The target is a DUF1292 domain-containing protein from Clostridiaceae, and the sequence used may cover only one domain of it: MKTNKLITVVNESGKKVDLELIDIVKMDGNEYVIVGPEDSNEAYAYKTVIKNGETEYLSVGQGEEFKKVLQKYNQH

Its binding site combines a helix near the C-terminus with nearby strands and loops. The binder is a nanobody that starts from this sequence: EVQLVESGGGLVQAGGSLRLSCVASGIDIGTYIMAWYRQPPGNERDWVATIFGDLTFYADSVKGRFTVSRDNAKNTLYLQMNSLEPEDTATYYCWDYDNEIWGQGTLVTVSS

Here is the predicted structure of the unmutated complex.
Amino acid sequence: MKTNKLITVVNESGKKVDLELIDIVKMDGNEYVIVGPEDSNEAYAYKTVIKNGETEYLSVGQGEEFKKVLQKYNQH
Amino acid sequence: EVQLVESGGGLVQAGGSLRLSCVASGIDIGTYIMAWYRQPPGNERDWVATIFGDLTFYADSVKGRFTVSRDNAKNTLYLQMNSLEPEDTATYYCWDYDNEIWGQGTLVTVSS
């Protein structure tokens, strides 16, 4: 389940936070990460984007893309 | 047959709390991905919270105020709602991701 790997994301408030990588979801040609704080069972989904050879993690928002990521994660 | 039945809705003043329940039958709620959605009057259903194993996911609008949980012995999903705001007024539904079924909903009205 959890991988003990920390990654830095920009949350929906625009703040950089370090979160534990829980899992990776691939959907519709995109890659998403499921992450969460080390001391909590709360979790979040971010989209992995390669920009100029560097990996960035972007918020997926709270709309349809987020819902589809959770549905795909469940189908695993 | 799988059935989900929500309860616990009602009229509450802003700043108040309610706990919603969703009793499931036909499935073992502890092994499925379960969620709460809400439908404000005249709008589409919006995602509120999801529970998957030990993981919980929350919409930003409810983070820190709502807590999703379950009691496997009672086969019941809960949504604890604190610090309620008028914008939380909606019919609340539980959702089973695997069987893609909804409950009948329970109305929450938050007055100012």

Numbering runs sequentially along each chain and follows no antibody scheme. All structures and binding effects are computed, not measured, and may be mistaken.

In the starting model, the binder's T56 forms backbone hydrogen bonds with target N41 and A43, while its CDR2 neighbours L55 and F57 rest on largely hydrophobic surface. Binder I33, W47, T50, F52, Y97 and D98 meet the target helix. Each candidate is made from the incumbent, the best design so far, and replaces it only if predicted to be better.

The first swap, F52Y in CDR2, is predicted to be deleterious. The phenylalanine lies against target Y73, whereas the tyrosine variant cannot be placed reliably on the target. The added hydroxyl may be hard to accommodate here.

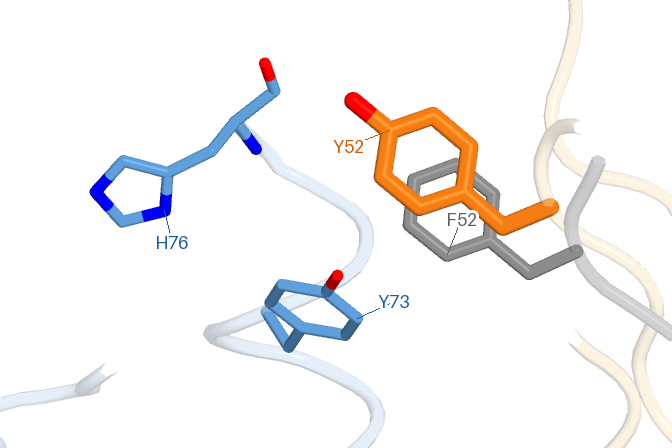
F52Y beside target Y73 and H76, with the old side chain in gray, the new one in orange and target residues in blue. These views use one predicted model apiece and draw its polar contacts as dashes; some don't hold up in repeat predictions, and the text doesn't count them.

L55S, also in CDR2, gives a poorer predicted binder. Leucine covers target I22 and A43, and with serine the binding geometry becomes uncertain. Serine is probably too small and polar for this nonpolar patch.

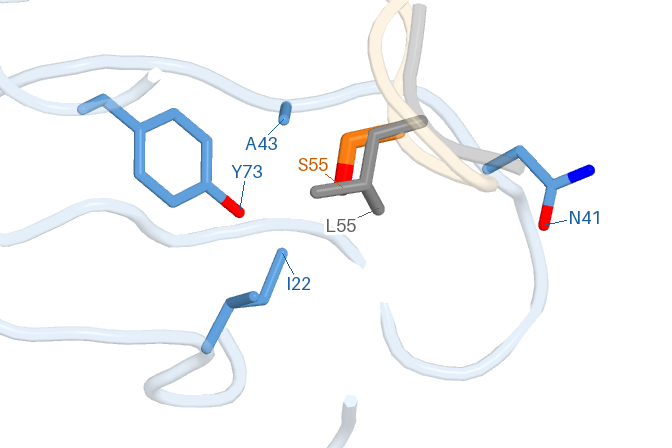
L55S with target I22, N41, A43 and Y73.

In CDR3, Y97F is predicted to be neutral, so tyrosine stays. The ring exchanges contacts with target L70 and N74 for one with K67, while keeping Q71. The hydroxyl appears to contribute little.

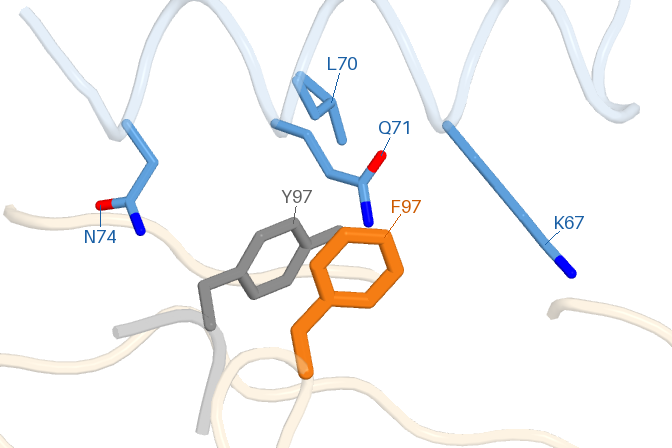
Y97F with target K67, L70, Q71 and N74.

The neighbouring swap D98S is predicted to be beneficial and enters the incumbent. Both side chains hydrogen-bond to target N74, so the contacts do not explain the gain. One possibility is that serine makes the bond without the cost of stripping water from a charged group.

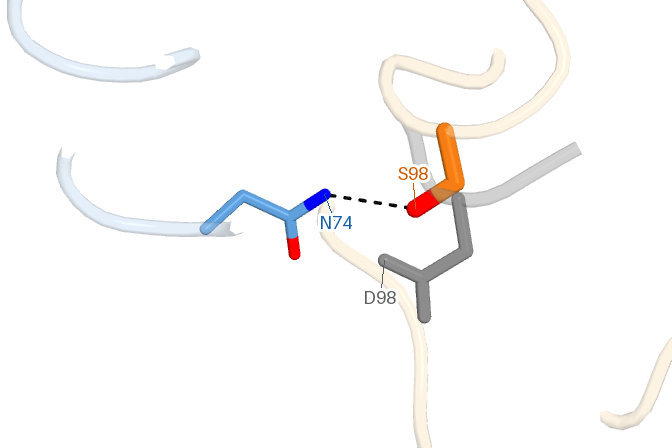
D98S beside target N74.

The L55F candidate is a far poorer predicted binder. Leucine's fit against target I22 and A43 gives way to a complex that cannot be modelled with confidence. Together with the serine result, this suggests a site that wants nonpolar contact but has limited room.

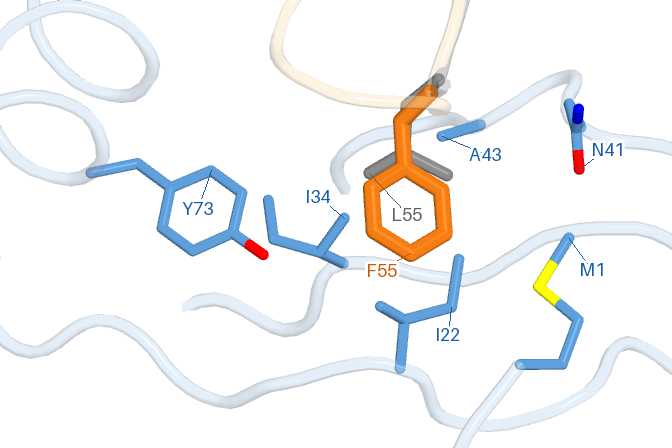
L55F with target I22, I34, A43 and Y73.

I33L, in CDR1, yields a better predicted binder and is carried forward. Leucine keeps isoleucine's contact with target N74, adds a backbone hydrogen bond to it and reaches target L70. Binder Y97 also gains a backbone hydrogen bond to target Q71. The altered branching may seat the nanobody more closely on the helix.

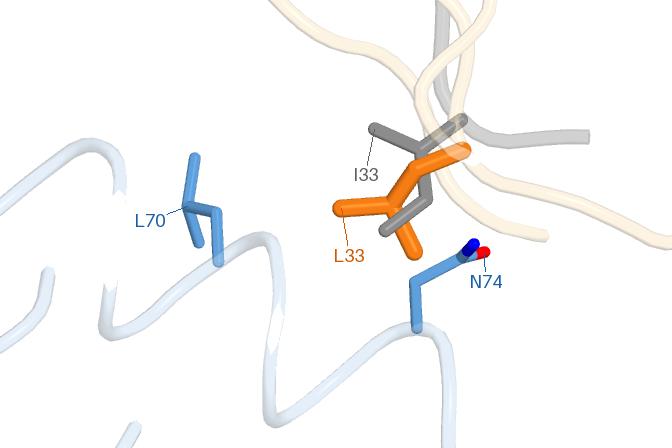
I33L beside target L70 and N74.

Combining Y32F in CDR1 with F57L in CDR2 is predicted to be strongly deleterious. In the incumbent, Y32 touches target N74 and F57 sits among target I34, A43, Y44, F66 and L70. The candidate has no dependable bound model. Underfilling that hydrophobic pocket is a plausible cause, although neither swap is tested alone.

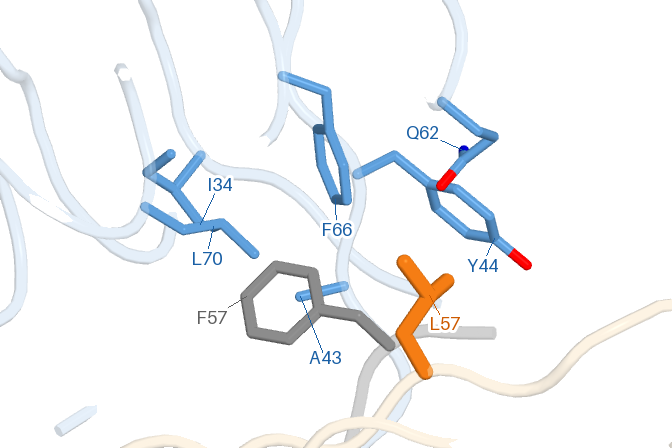
F57L with target I34, A43, Y44, F66 and L70.

T50Y with F57W, both in CDR2, makes a far poorer predicted binder. The original residues both touch target L70, and no convincing arrangement emerges for their replacements. Enlarging two side chains at the same surface may crowd it.

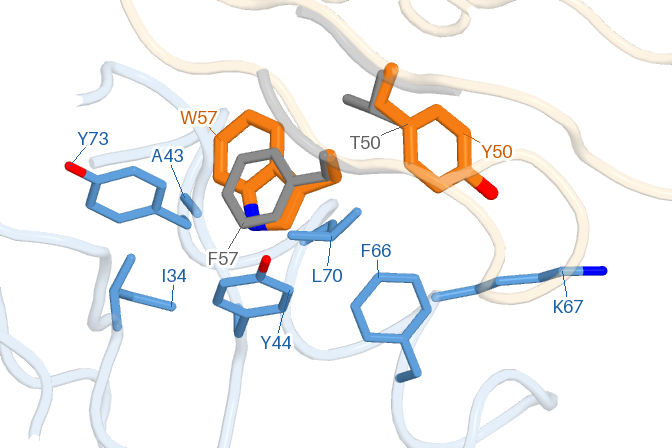
T50Y and F57W with target I34, Y44, F66, L70 and Y73.

The CDR2 pair F52V and G53K is predicted to be beneficial, and both swaps join the incumbent. Valine retains the contact with target Y73 and adds N74. Where glycine had no consistent partner, lysine lies along the same target residues and hydrogen-bonds to the backbone of Y73. Elsewhere, binder L55 reaches target Y73, while binder L33 trades target L70 for Q71 and loses its bond to N74. Better coverage of the helix end may outweigh the losses, but the credit cannot be divided between the swaps.

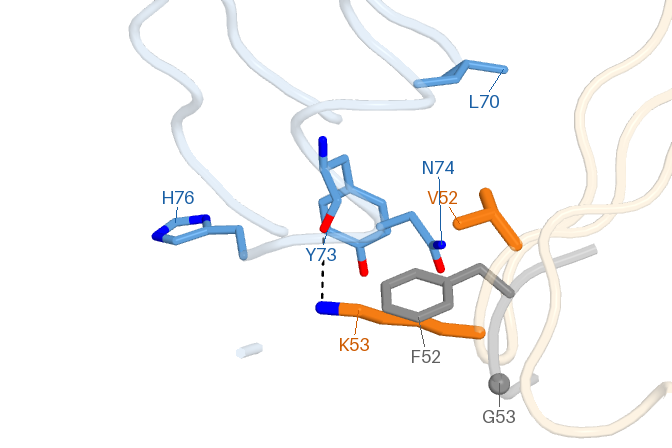
F52V and G53K with target L70, Y73, N74 and H76.

K53D is predicted to be deleterious. Aspartate only grazes target Y73, losing lysine's hydrogen bond and its packing along Y73 and N74. A short, acidic side chain presumably lacks both the reach and the donor group needed to engage a backbone carbonyl.

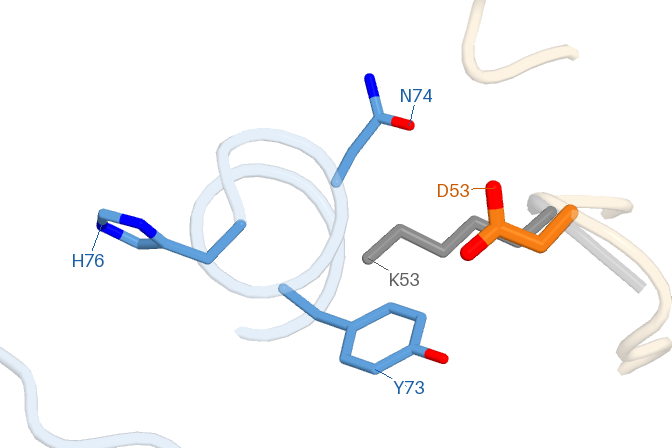
K53D with target Y73, N74 and H76.

A candidate carrying L33N and F57W is a poorer predicted binder. Asparagine hydrogen-bonds to target N74 in place of leucine's contact with Q71, and tryptophan keeps phenylalanine's partners while adding target Y73. However, binder K53 loses its bond to the target Y73 backbone. Tryptophan can therefore fit the pocket in the model, but the pair's new contacts seem not to repay what it disturbs.

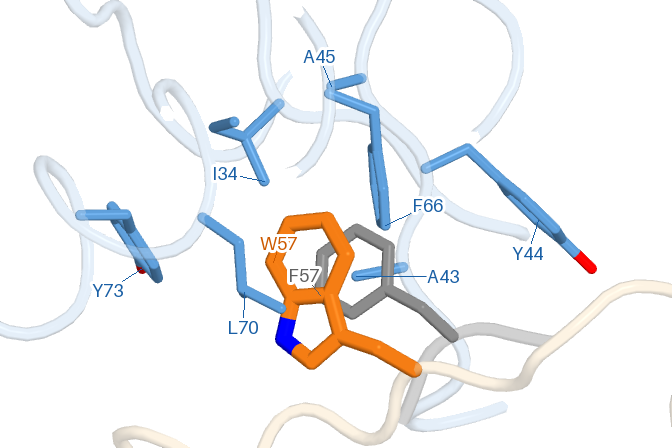
F57W with target I34, A43, Y44, F66, L70 and Y73.

Y32D together with V52Y is predicted to be strongly deleterious. Binder position 32 has no stable contact before or after, and the new tyrosine touches target Y73 and N74 just as valine does. Binder K53, however, loses both its packing and its hydrogen bond at target Y73. The large ring may displace the lysine, though an effect of the new aspartate cannot be excluded.

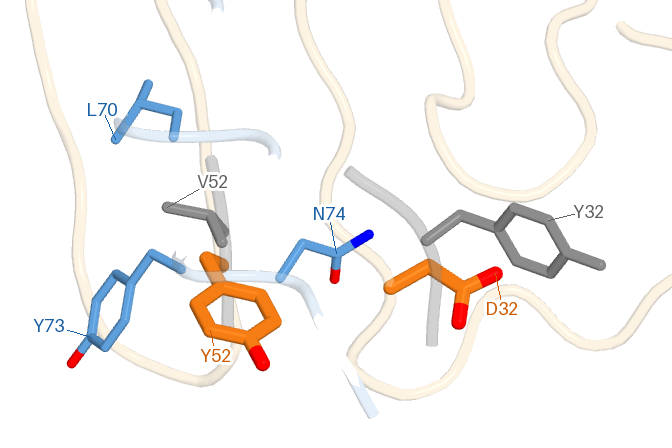
Y32D and V52Y with target L70, Y73 and N74.

With K53Y and D54M, the candidate is a poorer predicted binder. Tyrosine still lies against target Y73 and N74, but replaces the bond to the Y73 backbone with packing and a hydrogen bond at H76. Methionine preserves the backbone bond from position 54 to target N41. Binder T56 loses a hydrogen bond to the target N41 backbone, and binder K63 loses a salt bridge with target E12, which may offset the gains.

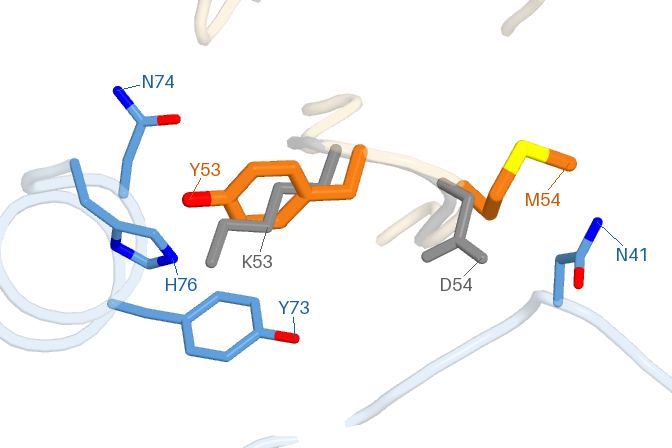
K53Y and D54M with target N41, Y73, N74 and H76.

D54S is predicted to be neutral and is not retained. The hydrogen bond to target N41 comes from the binder's backbone and survives the swap, which probably explains the tolerance.

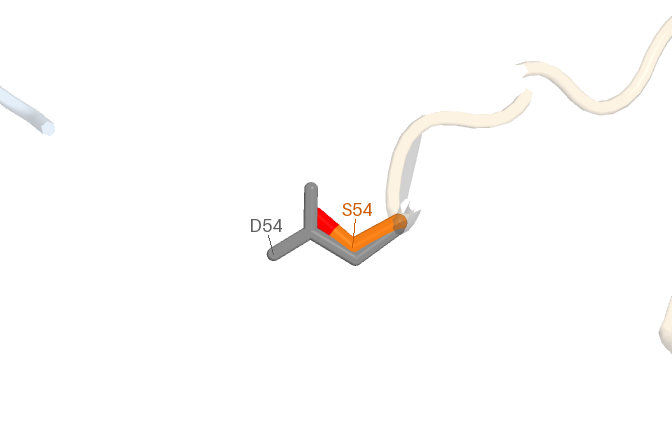
D54S, with no target residue near enough to be drawn.

Pairing Y32N with Y97E produces a better predicted binder, which becomes the incumbent. Position 32 still has no steady partner. Glutamate keeps tyrosine's contact with target Q71 but gives up K67, which the binder's framework residue W47 now touches. Binder L33 regains target L70 and binder Y58 adds a backbone bond to target Q62, while the salt bridge from binder K63 to target E12 is lost. A small repositioning may underlie the benefit, but neither swap is isolated, and E97 forms no modelled salt bridge.

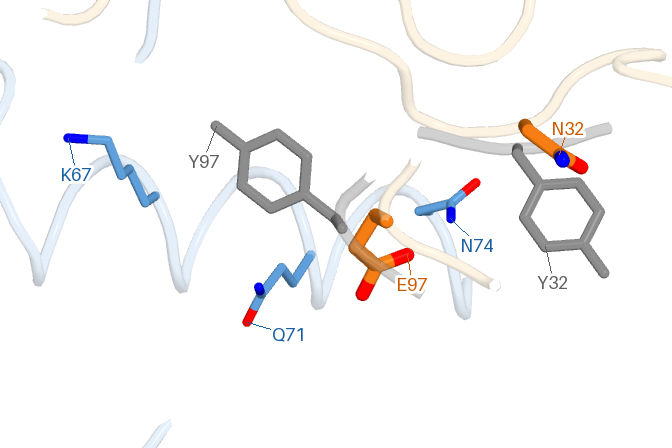
Y32N and Y97E with target K67, Q71 and N74.

L33A with V52T is predicted to be deleterious. Leucine spans target L70, Q71 and N74, whereas alanine scarcely reaches N74. Threonine keeps valine's contact with target Y73 and hydrogen-bonds to N74. The lost packing on the helix likely outweighs that bond, although either swap could contribute.

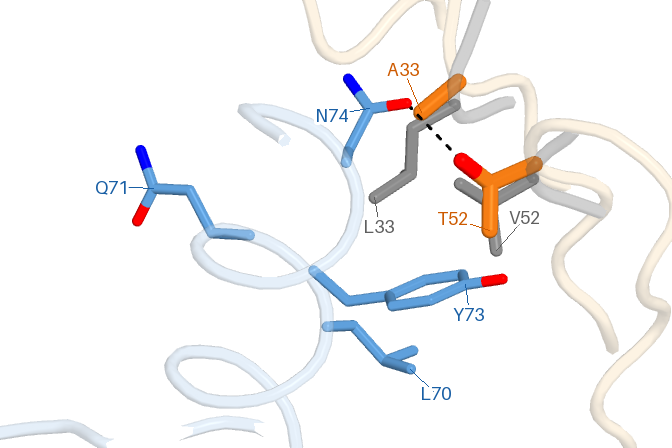
L33A and V52T with target L70, Q71, Y73 and N74.

The reversion L33I is predicted to be neutral, leaving leucine in place. Isoleucine now reaches the same target residues, L70, Q71 and N74, amid mixed gains and losses elsewhere. Leucine's earlier advantage thus seems to depend on the surrounding sequence.

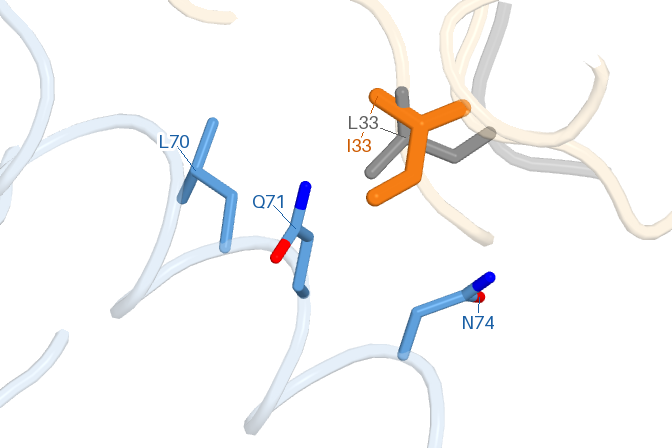
L33I with target L70, Q71 and N74.

L33F is neither a better nor a poorer predicted binder, and the incumbent stands. Like leucine, the ring covers target L70, Q71 and N74, suggesting that this surface accepts sizeable hydrophobic side chains of several shapes.

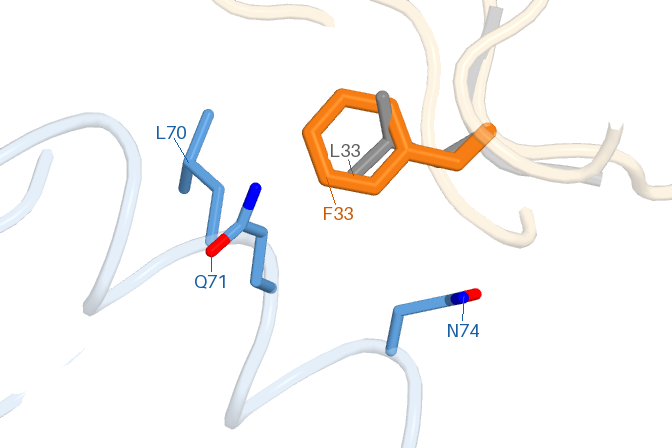
L33F with target L70, Q71 and N74.

L55T is predicted to be neutral and is not adopted. Threonine maintains leucine's contacts with target I22, A43 and Y73 and adds a hydrogen bond to Y73. Among other shifts, binder K53 gains a salt bridge with target D23 and binder D54 loses its bond to target N41. Threonine's methyl group may supply packing that serine cannot, without the bulk of phenylalanine.

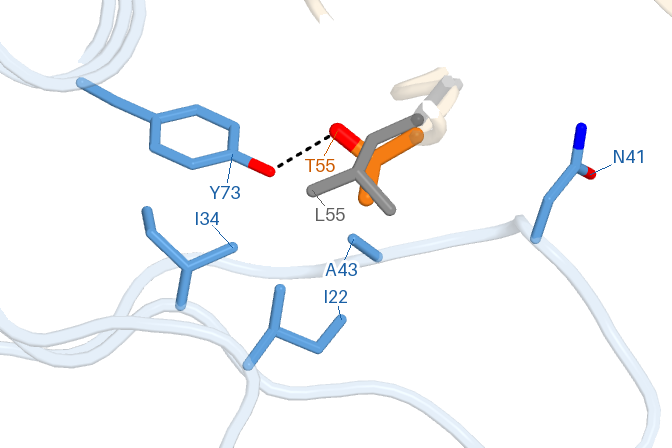
L55T with target I22, I34, N41, A43 and Y73.

The best design overall carries Y32N, I33L, F52V, G53K, Y97E and D98S. It has a confidently modelled interface and is a far better predicted binder than the starting nanobody. Its sequence is: EVQLVESGGGLVQAGGSLRLSCVASGIDIGTNLMAWYRQPPGNERDWVATIVKDLTFYADSVKGRFTVSRDNAKNTLYLQMNSLEPEDTATYYCWDESNEIWGQGTLVTVSS

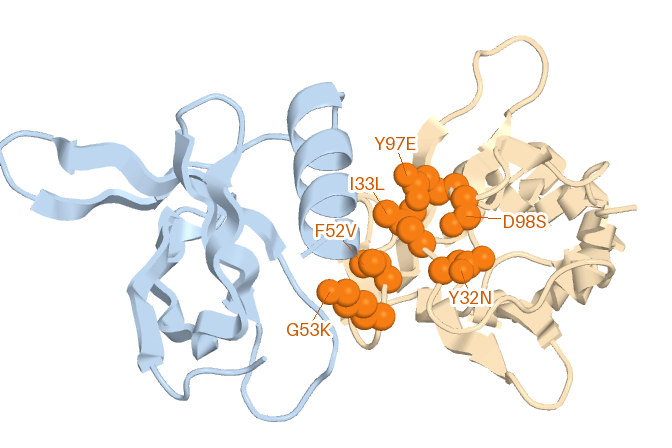
The final complex, with the target in pale blue, the binder in pale orange and side chains that differ from the start as orange spheres.

For this target, the predictions favor a binder anchored by CDR2, with the T56 backbone paired to target N41 and A43 and phenylalanine at 57 against target A43, Y44, F66 and L70. Binder position 55 suits a moderately sized side chain with nonpolar surface, such as leucine or threonine. Along the target helix, where binder W47 and T50 also rest, the predictions favor a substantial hydrophobic residue at 33 and compact valine at 52 beside a long hydrogen-bond donor, lysine, at 53. Serine is preferred to aspartate at 98, while 54 and 97 allow some variation, and glutamate at 97 is favored in combination with asparagine at 32. The predictions argue against tyrosine at 52, aspartate at 53, and serine or phenylalanine at 55. On the weaker evidence of paired swaps, they also disfavor small or polar residues at 33, tyrosine at 53, and leucine or tryptophan at 57.